Designing a minibinder for Aspergillus phosphoribosylglycinamide formyltransferase 1

The target is phosphoribosylglycinamide formyltransferase 1 from Aspergillus.

Target sequence: MDAPIRLTVLISGNGSNLQTVIDQTAAGELSVNIVRVLSNRKDAFGLERARRADIPIHYHNLVRYKKQHPATPEGIQAAREEYDAELARLVLADSPEMVACLGFMHVLSPRFLEPLERAKVKIINLHPALPGAFNGAVCSLSSPCCILPDYVY

Starting binder sequence: MKFLLFFLDILLQLLSSVSDSLVVNLRPFKRRGRDAVEINIFAPDDPAAEEILESILKELGKYRLNARAKINSKGGRVHISILAEKKR

The two are predicted to dock like this:
Amino acid sequence: MDAPIRLTVLISGNGSNLQTVIDQTAAGELSVNIVRVLSNRKDAFGLERARRADIPIHYHNLVRYKKQHPATPEGIQAAREEYDAELARLVLADSPEMVACLGFMHVLSPRFLEPLERAKVKIINLHPALPGAFNGAVCSLSSPCCILPDYVY
Amino acid sequence: MKFLLFFLDILLQLLSSVSDSLVVNLRPFKRRGRDAVEINIFAPDDPAAEEILESILKELGKYRLNARAKINSKGGRVHISILAEKKR
């Protein structure tokens, strides 16, 4: 039997999809090992779901980065890039095979995506269930417009 | 949602055998009242992309799903778009 897939999960909120993954893993229906759940929001209930399942958690605080930069578009962008770079380091420290964004509402930049690409880590992003048609939008890892779990990504 | 978890399970297993980094976006929606999902895969390599697409379509063919796909290549990178929906 192959070892379960080492999976890191990123969330922003309630974590109902995370809970489903936890439940299906415990039932033997999904062969993953959730090695950590990270949130960009301190109050995300999904962190409590992970804690109850004895999964390591981490809150990655964007506010701290914003306070270290001017409140200008350039300063906000610099804060976001520093935040993403550290998020990549945090994720990669657990040696995951895959990262699943399950209701993660923060738009990820190349500062996150490029380190994961170099480490050969796959990313699966699950959009919220929204009405819509197949739009045929074209995106790539090398294009800034494709670096977002929030509907452009 | 059981429909979406089904795709997540398939992707987790199929992608675990792929050596390169990939980004996959899963977008669930309803089409004329039926569960559907849009799957977008961004891959760095044309030959691997065709193998990934064929593997996904083969796996989906075991179930009651209608699926159609496009492959678009540009600059040595590949975008696979799959629309899958439940029959009936």
């Amino acid at each position: 039997m192959d070892a379960p897939i080492r999976l890191t999960v990123l969330i922003s909120g309630n974590g109902s999809n995370l809970q489903t993954v936890i439940d299906q893993t415990a039932a033997g229906e999904l062969s993953v090992n959730i090695v950590r759940v990270l949130s960009n929001r301190k109050d995300a209930f999904g962190l409590e779901r992970a804690r109850r399942a004895d999964i390591p958690i981490h809150y990655h605080n964007l506010v701290r980065y914003k306070k270290q930069h001017p409140a200008t578009p350039e300063g906000i962008q610099a804060a976001r890039e520093e935040y993403d770079a550290e998020l990549a380091r945090l994720v990669l420290a657990d040696s995951p095979e895959m990262v699943a964004c399950l209701g993660f509402m923060h738009v990820l930049s190349p500062r996150f995506l490029e380190p994961l690409e170099r480490a050969k880590v796959k990313i699966i992003n699950l959009h919220p269930a929204l009405p819509g048609a197949f739009n045929g939008a074209v995106c790539s890892l090398s294009s800034p417009c494709c670096i977002l779990p929030d509907y452009v990504y | 949602m059981k429909f979406l978890l089904f795709f997540l399970d398939i992707l987790l297993q199929l992608l675990s055998s792929v050596s390169d980094s990939l980004v996959v976006n899963l977008r669930p929606f309803k089409r004329r009242g039926r569960d559907a999902v849009e799957i977008n895969i961004f891959a760095p390599d044309d030959p691997a992309a065709e193998e990934i697409l064929e593997s996904i379509l083969k796996e989906l063919g075991k179930y009651r799903l209608n699926a159609r796909a496009k492959i678009n290549s540009k600059g040595g990178r590949v975008h696979i778009s799959i629309l899958a929906e439940k029959k009936r």

Every structure and every effect reported here is a computed prediction, not a measurement.

The first mutant carries Q13E and D20T, which together leave predicted affinity about as it is. Q13, in the binder's first helix, only grazes target I5 and S31, and glutamate makes no steady contact. In the following loop, T20 gives up the salt bridge that D20 makes with target K120, and binder S21 loses its hydrogen bond to the backbone of target V121. These polar contacts seem dispensable, so the starting design remains the best design so far.

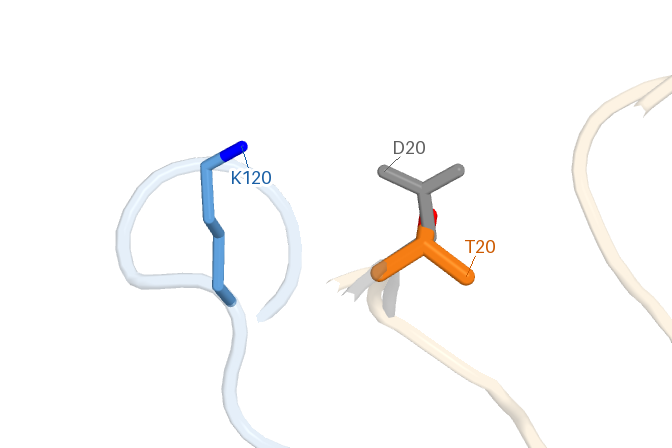
D20T near target K120, with the old side chain in gray, the new one in orange and target residues in blue. Each close-up shows one of several predicted models, with close polar atoms joined by dashes; some don't hold up in repeat predictions, and the text doesn't count them.

The next mutant has L12A and F29W, and its predicted binding is diminished. Helix residue L12 rests against target L30, whereas alanine touches target M98 instead, and nearby binder L15 and S16 lose hydrophobic contacts. W29, on the binder's first strand, newly reaches target G132, A133 and F134. Alanine may leave the space under the helix underfilled, though the tryptophan could share the blame. Neither edit is kept.

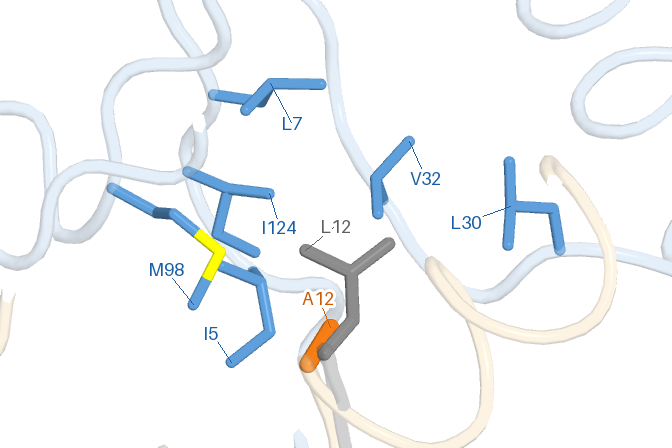
L12A among target I5, L7, L30, V32, M98 and I124.

The L8K, H79F variant is predicted to bind far less strongly and is dropped. Helix residue L8 lies against target I124, while lysine turns to target V21. On the binder's fourth strand, position 79 trades target V138 for L141, and the binder shifts. The likeliest problem is the charge at position 8, since lysine gives up its favorable interactions with water when it sits among hydrocarbon side chains.

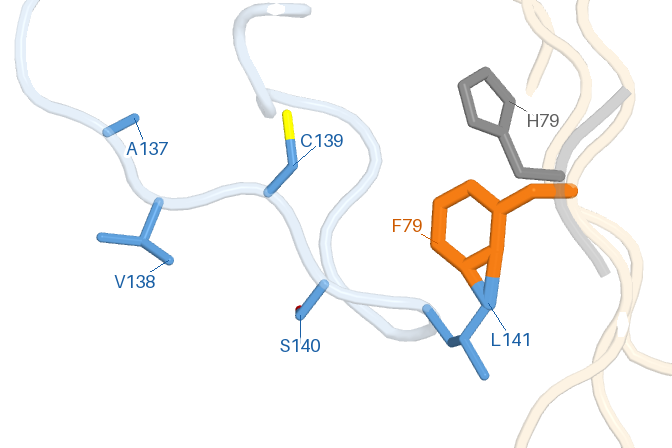
H79F beside target residues A137 through L141.

L8E with R27K greatly weakens predicted binding, and the binder can no longer be placed reliably. Originally, L8 touches target I124 and strand residue R27 touches target H127. R27K preserves the positive charge, so the glutamate is the stronger suspect. Both charges at position 8 accompany large losses, suggesting that this site needs a hydrophobic residue. The starting design stays.

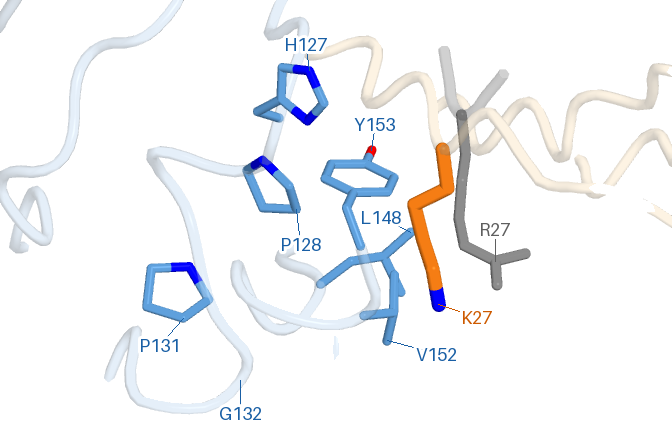
R27K near target H127, P128, P131 and G132.

Taken together, L12M and Q13E leave predicted affinity essentially unchanged and are not adopted. Methionine exchanges leucine's contact with target L30 for contacts with target L7 and M98, while E13 again has no steady partner. This hydrophobic patch appears to accept more than one side-chain shape, provided there is enough bulk.

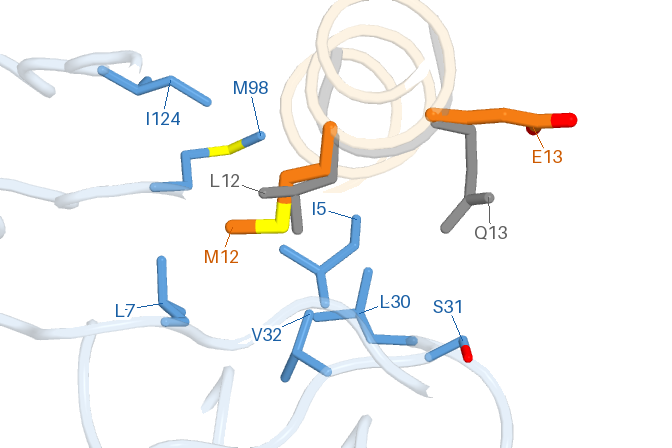
L12M and Q13E near target I5, L7, L30, S31 and M98.

In mutant V23W, P28V, predicted binding is diminished. Both edits lie on the binder's first strand, which pairs with the target's strand through backbone hydrogen bonds. W23 keeps valine's contact with target I123 and adds target L108 and L113. V28, however, only brushes target A129, whereas proline sits against both that residue and target L126. The binder shifts, perhaps to accommodate the large ring or because it loses the proline's fit. The pair is discarded.

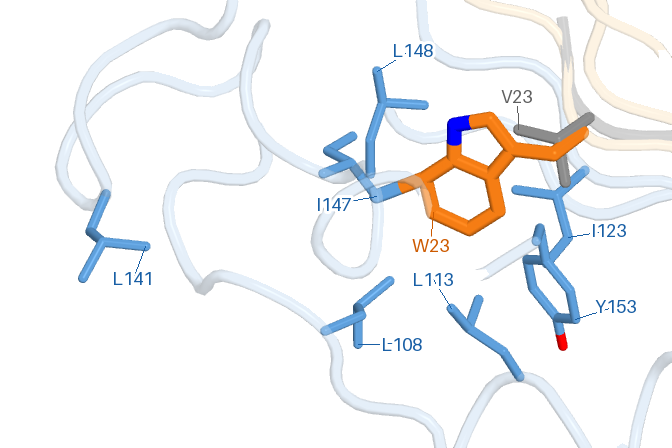
V23W with target L108, L113 and I123.

The Q13M, V23L variant is predicted to bind less strongly and is also set aside. M13 finds no steady partner, and L23 touches target I123 just as valine does. The binder moves, with its L11 replacing its L15 against target I124, and binder S21 loses its hydrogen bond. Leucine favors strands less than a beta-branched residue such as valine does, which may contribute, but the contacts give no clear cause.

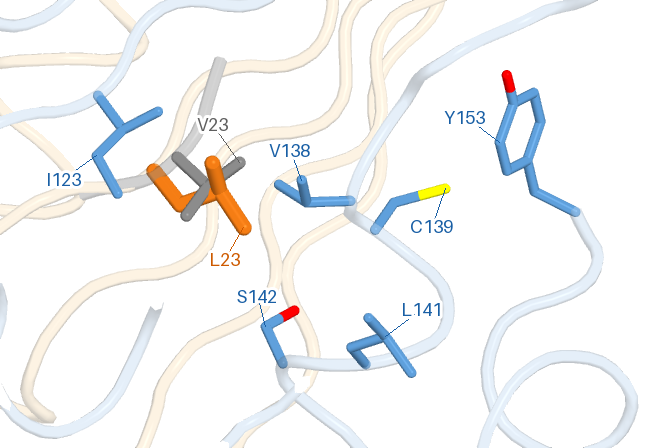
V23L near target I123, V138, C139 and L141.

L12I with F42M has little effect on predicted binding. Isoleucine keeps the contact with target L30 and adds target V32 and M98. On the binder's second strand, methionine loses the contacts that F42 makes with target C139 and S140. The binder shifts, bringing its M1 against target N17. A gain and a loss may cancel, or both may be unimportant. The starting design is still the best design so far.

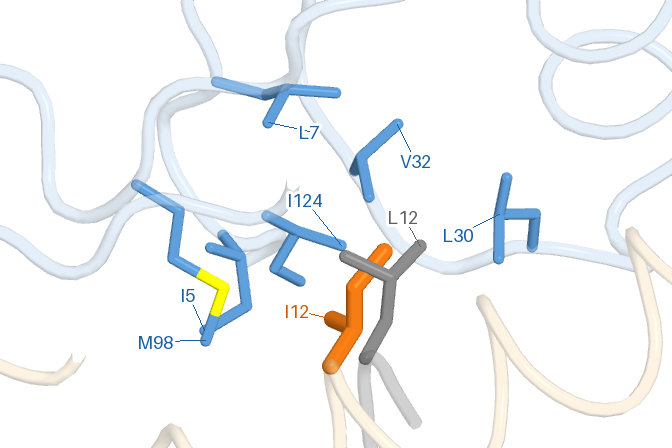
L12I among target L30, V32, M98 and I124.

Combining V24E and R27P sharply weakens predicted affinity and leaves no dependable bound arrangement. Binder V24 normally forms backbone hydrogen bonds with target I123 and N125 and lays its side chain against target I124, while R27 touches target H127. Glutamate would bring charge into a hydrophobic site, and proline removes a backbone NH and tends to distort strands. Either could disrupt the pairing, and neither is kept.

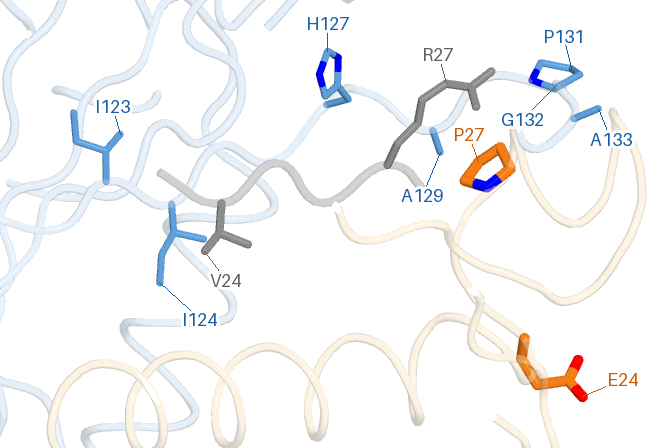
V24E and R27P laid onto the earlier design's position, near target I123, I124 and H127.

Mutant L12I, P44R shows enhanced predicted binding and becomes the best design so far. The binder shifts, and I12 touches target I5, V32 and M98 in place of L30. Loop residue P44 has no steady partner, but arginine lies along target E117 and forms a salt bridge with it. Since L12I also appears in an earlier neutral mutant, the arginine is the more plausible source of the gain. Both edits carry forward.

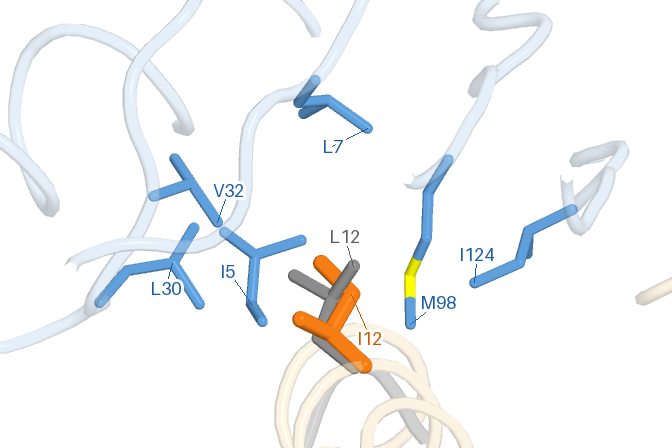
L12I with target I5, L30, V32 and M98.

The D20S, R44A variant of this new design is predicted to bind less strongly and is dropped. Serine loses the salt bridge to target K120, alanine loses the one to target E117, and the binder shifts. Losing the K120 bridge is tolerated in the first mutant, so this result again points to R44, although it does not isolate it.

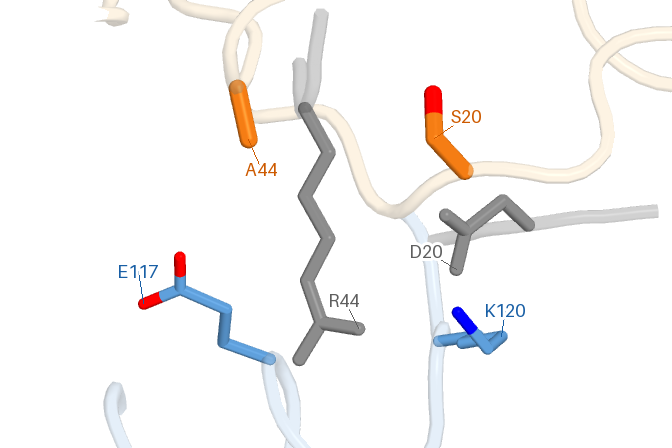
D20S and R44A with target K120 and E117.

S16A with S19D has no clear effect on predicted binding, and the pair is not retained. At the end of the helix, alanine touches target I5 as serine does. Loop residue S19 only skims target K120 and K122, whereas D19 forms a salt bridge with K120. As the binder shifts, its D20 loses the bridge to that same lysine, so one acid apparently just substitutes for another.

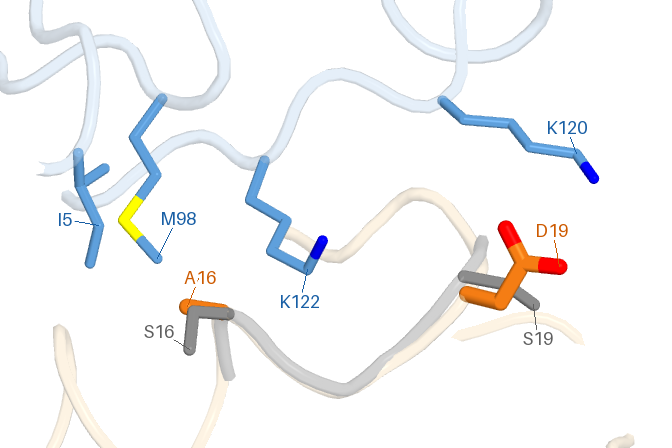
S16A and S19D near target I5, K120 and K122, with the old binder laid onto the new position.

Together, L5M and S16A improve predicted affinity, giving a new best design so far with both edits. Helix residue L5 touches target T20 and Q24, while methionine touches target N17 and T20. A16 stays against target I5. The binder shifts and gains despite losing the hydrogen bond from its S21. Flexible methionine may settle better against the target's helix, and alanine may help by favoring the binder's own helix, though S16A brings no gain in the preceding pair.

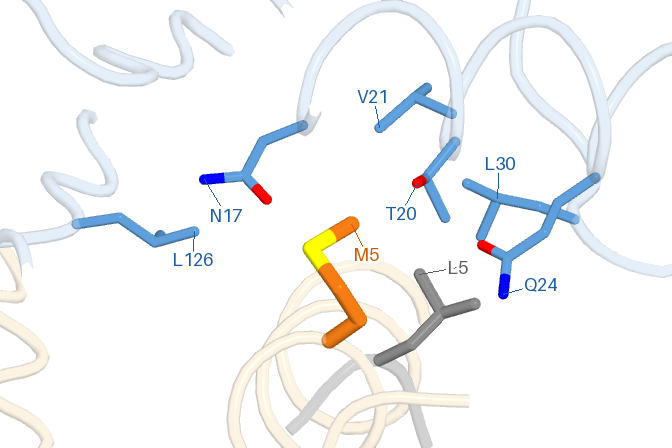
L5M near target N17, T20 and Q24.

With L4Y and R88Q, predicted binding is enhanced, and this mutant becomes the best design so far. Tyrosine preserves leucine's contact with target L126 while also lying against target N17 and hydrogen-bonding to it. Binder Q13 gains a contact with target L30. Position 88, the binder's last residue, has no steady contact before or after. Tyrosine is therefore the likely contributor, its ring and hydroxyl suiting a site that is part hydrophobic and part polar.

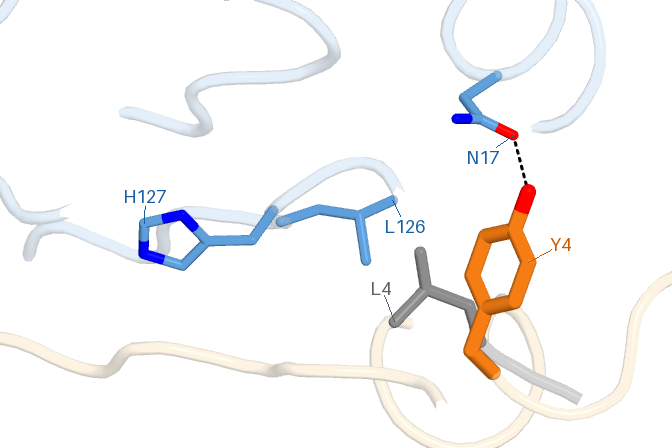
L4Y with target N17, L126 and H127.

The V18F, R77Y variant is expected to bind about as strongly and is not carried forward. Loop residue 18 lies against target K122 and makes a backbone hydrogen bond to it with either side chain. On the fourth strand, Y77 replaces arginine's salt bridge to target E117 with a hydrogen bond. A neutral donor may suffice there because binder R44 still supplies a positive charge.

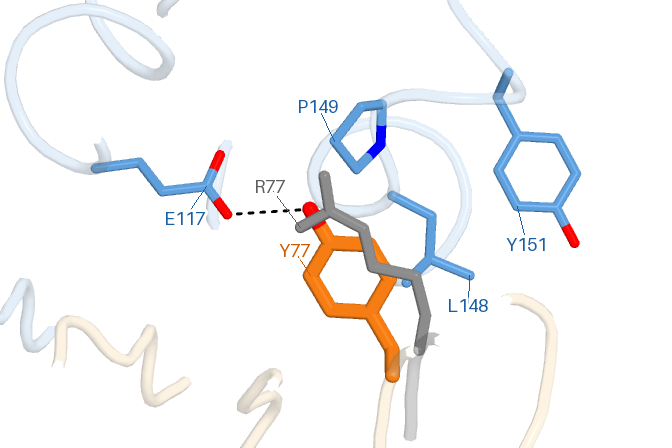
R77Y near target E117, L148, P149 and Y151.

S19D with V23I makes little difference to predicted binding, so the best design so far stands. The binder shifts, and once again its D19 takes over the salt bridge to target K120 from its D20. I23 keeps valine's contact with target I123. Unlike leucine and tryptophan, isoleucine is beta-branched, which may explain why the strand tolerates it.

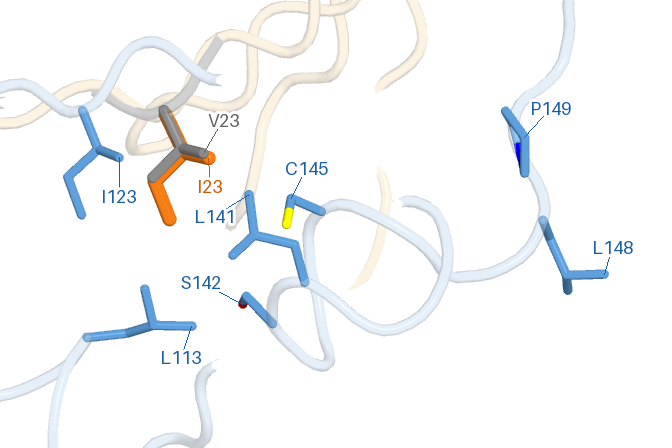
V23I near target L113, I123 and L141.

The pair Q13D and P28E greatly weakens predicted affinity and is discarded. D13 loses glutamine's contact with target L30, and E28 gives up proline's contact with target L126, only grazing target H127, P128 and A129. Binder M5 loses target N17, and binder D9 loses a hydrogen bond to target Q24, although binder I12 and L15 gain contacts. Both replacements of P28 accompany losses, suggesting that its compact nonpolar ring matters. Aspartate is also a poor helix former and may add to the cost.

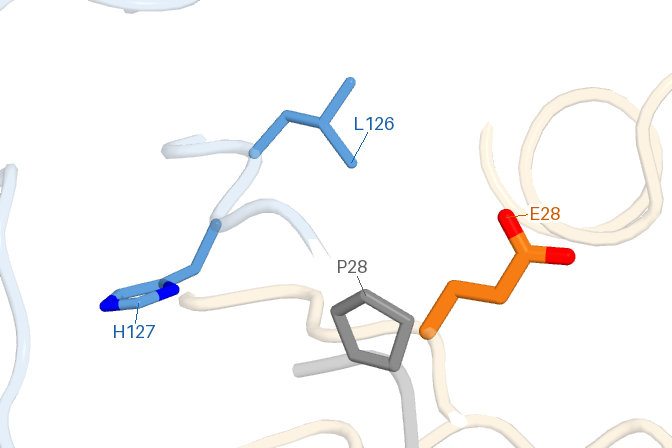
P28E beside target L126 and H127.

In mutant L22F, N25H, predicted binding is greatly diminished, and neither edit is kept. On the paired strand, F22 retains leucine's contact with target K122 and its backbone pairing with target I123. H25 still hydrogen-bonds to target N125 but loses asparagine's contact with target L148. In the helix, binder M5, D9 and Q13 lose contacts, while L15 gains some. The larger rings may disturb how strand and helix sit together, but the local contacts do not explain so large a drop.

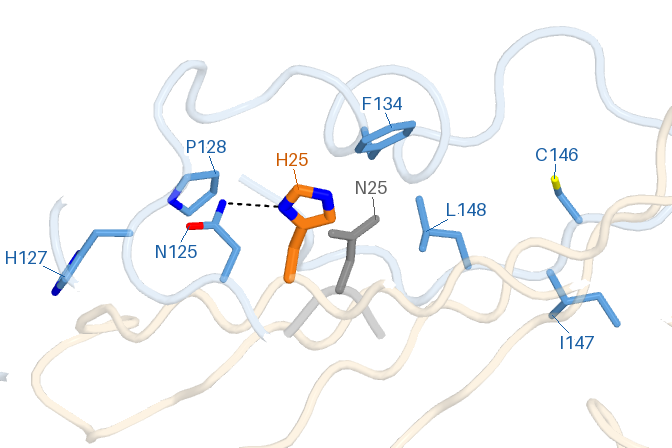
N25H near target N125, H127 and L148.

The best design overall carries L4Y, L5M, L12I, S16A, P44R and R88Q. It is predicted to bind far better than the starting design, and its modelled interface is confident.

Final binder sequence: MKFYMFFLDILIQLLASVSDSLVVNLRPFKRRGRDAVEINIFARDDPAAEEILESILKELGKYRLNARAKINSKGGRVHISILAEKKQ

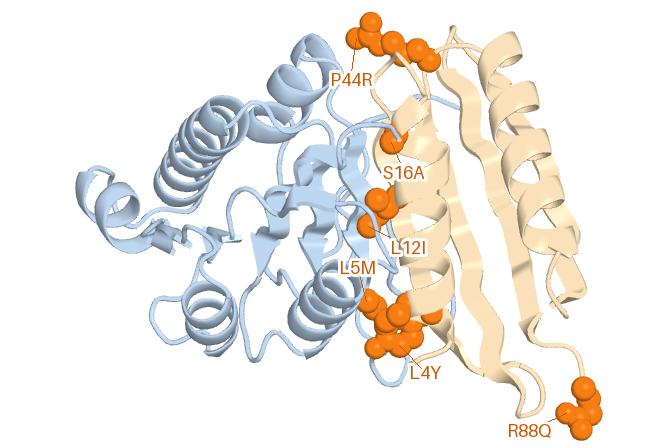
The final complex, with the target in pale blue, the binder in pale orange and side chains that differ from the start as orange spheres.

The predictions favor a binder that extends the target's sheet, with binder L22, V24 and L26 pairing along target I123, N125 and H127. They favor valine or isoleucine at binder position 23, valine at 24, asparagine at 25 facing target N125, and proline at 28 against target L126. Beside that strand, they favor a helix with a hydrophobic face: L8 against target I124, and a substantial nonpolar residue such as I12 against target L30 and M98. Near target N17 and T20, the preferred residues are binder Y4, which offers both a ring and a hydrogen bond, and flexible M5.

Among charged contacts, the predictions favor arginine at binder position 44 facing target E117, while the salt bridge to target K120 appears optional. They disfavor charge at binder positions 8, 24 and 28, alanine at 12, proline at 27, and larger rings at 22, 23 and 25. Because every mutant carries two edits, these preferences for individual positions remain inferences.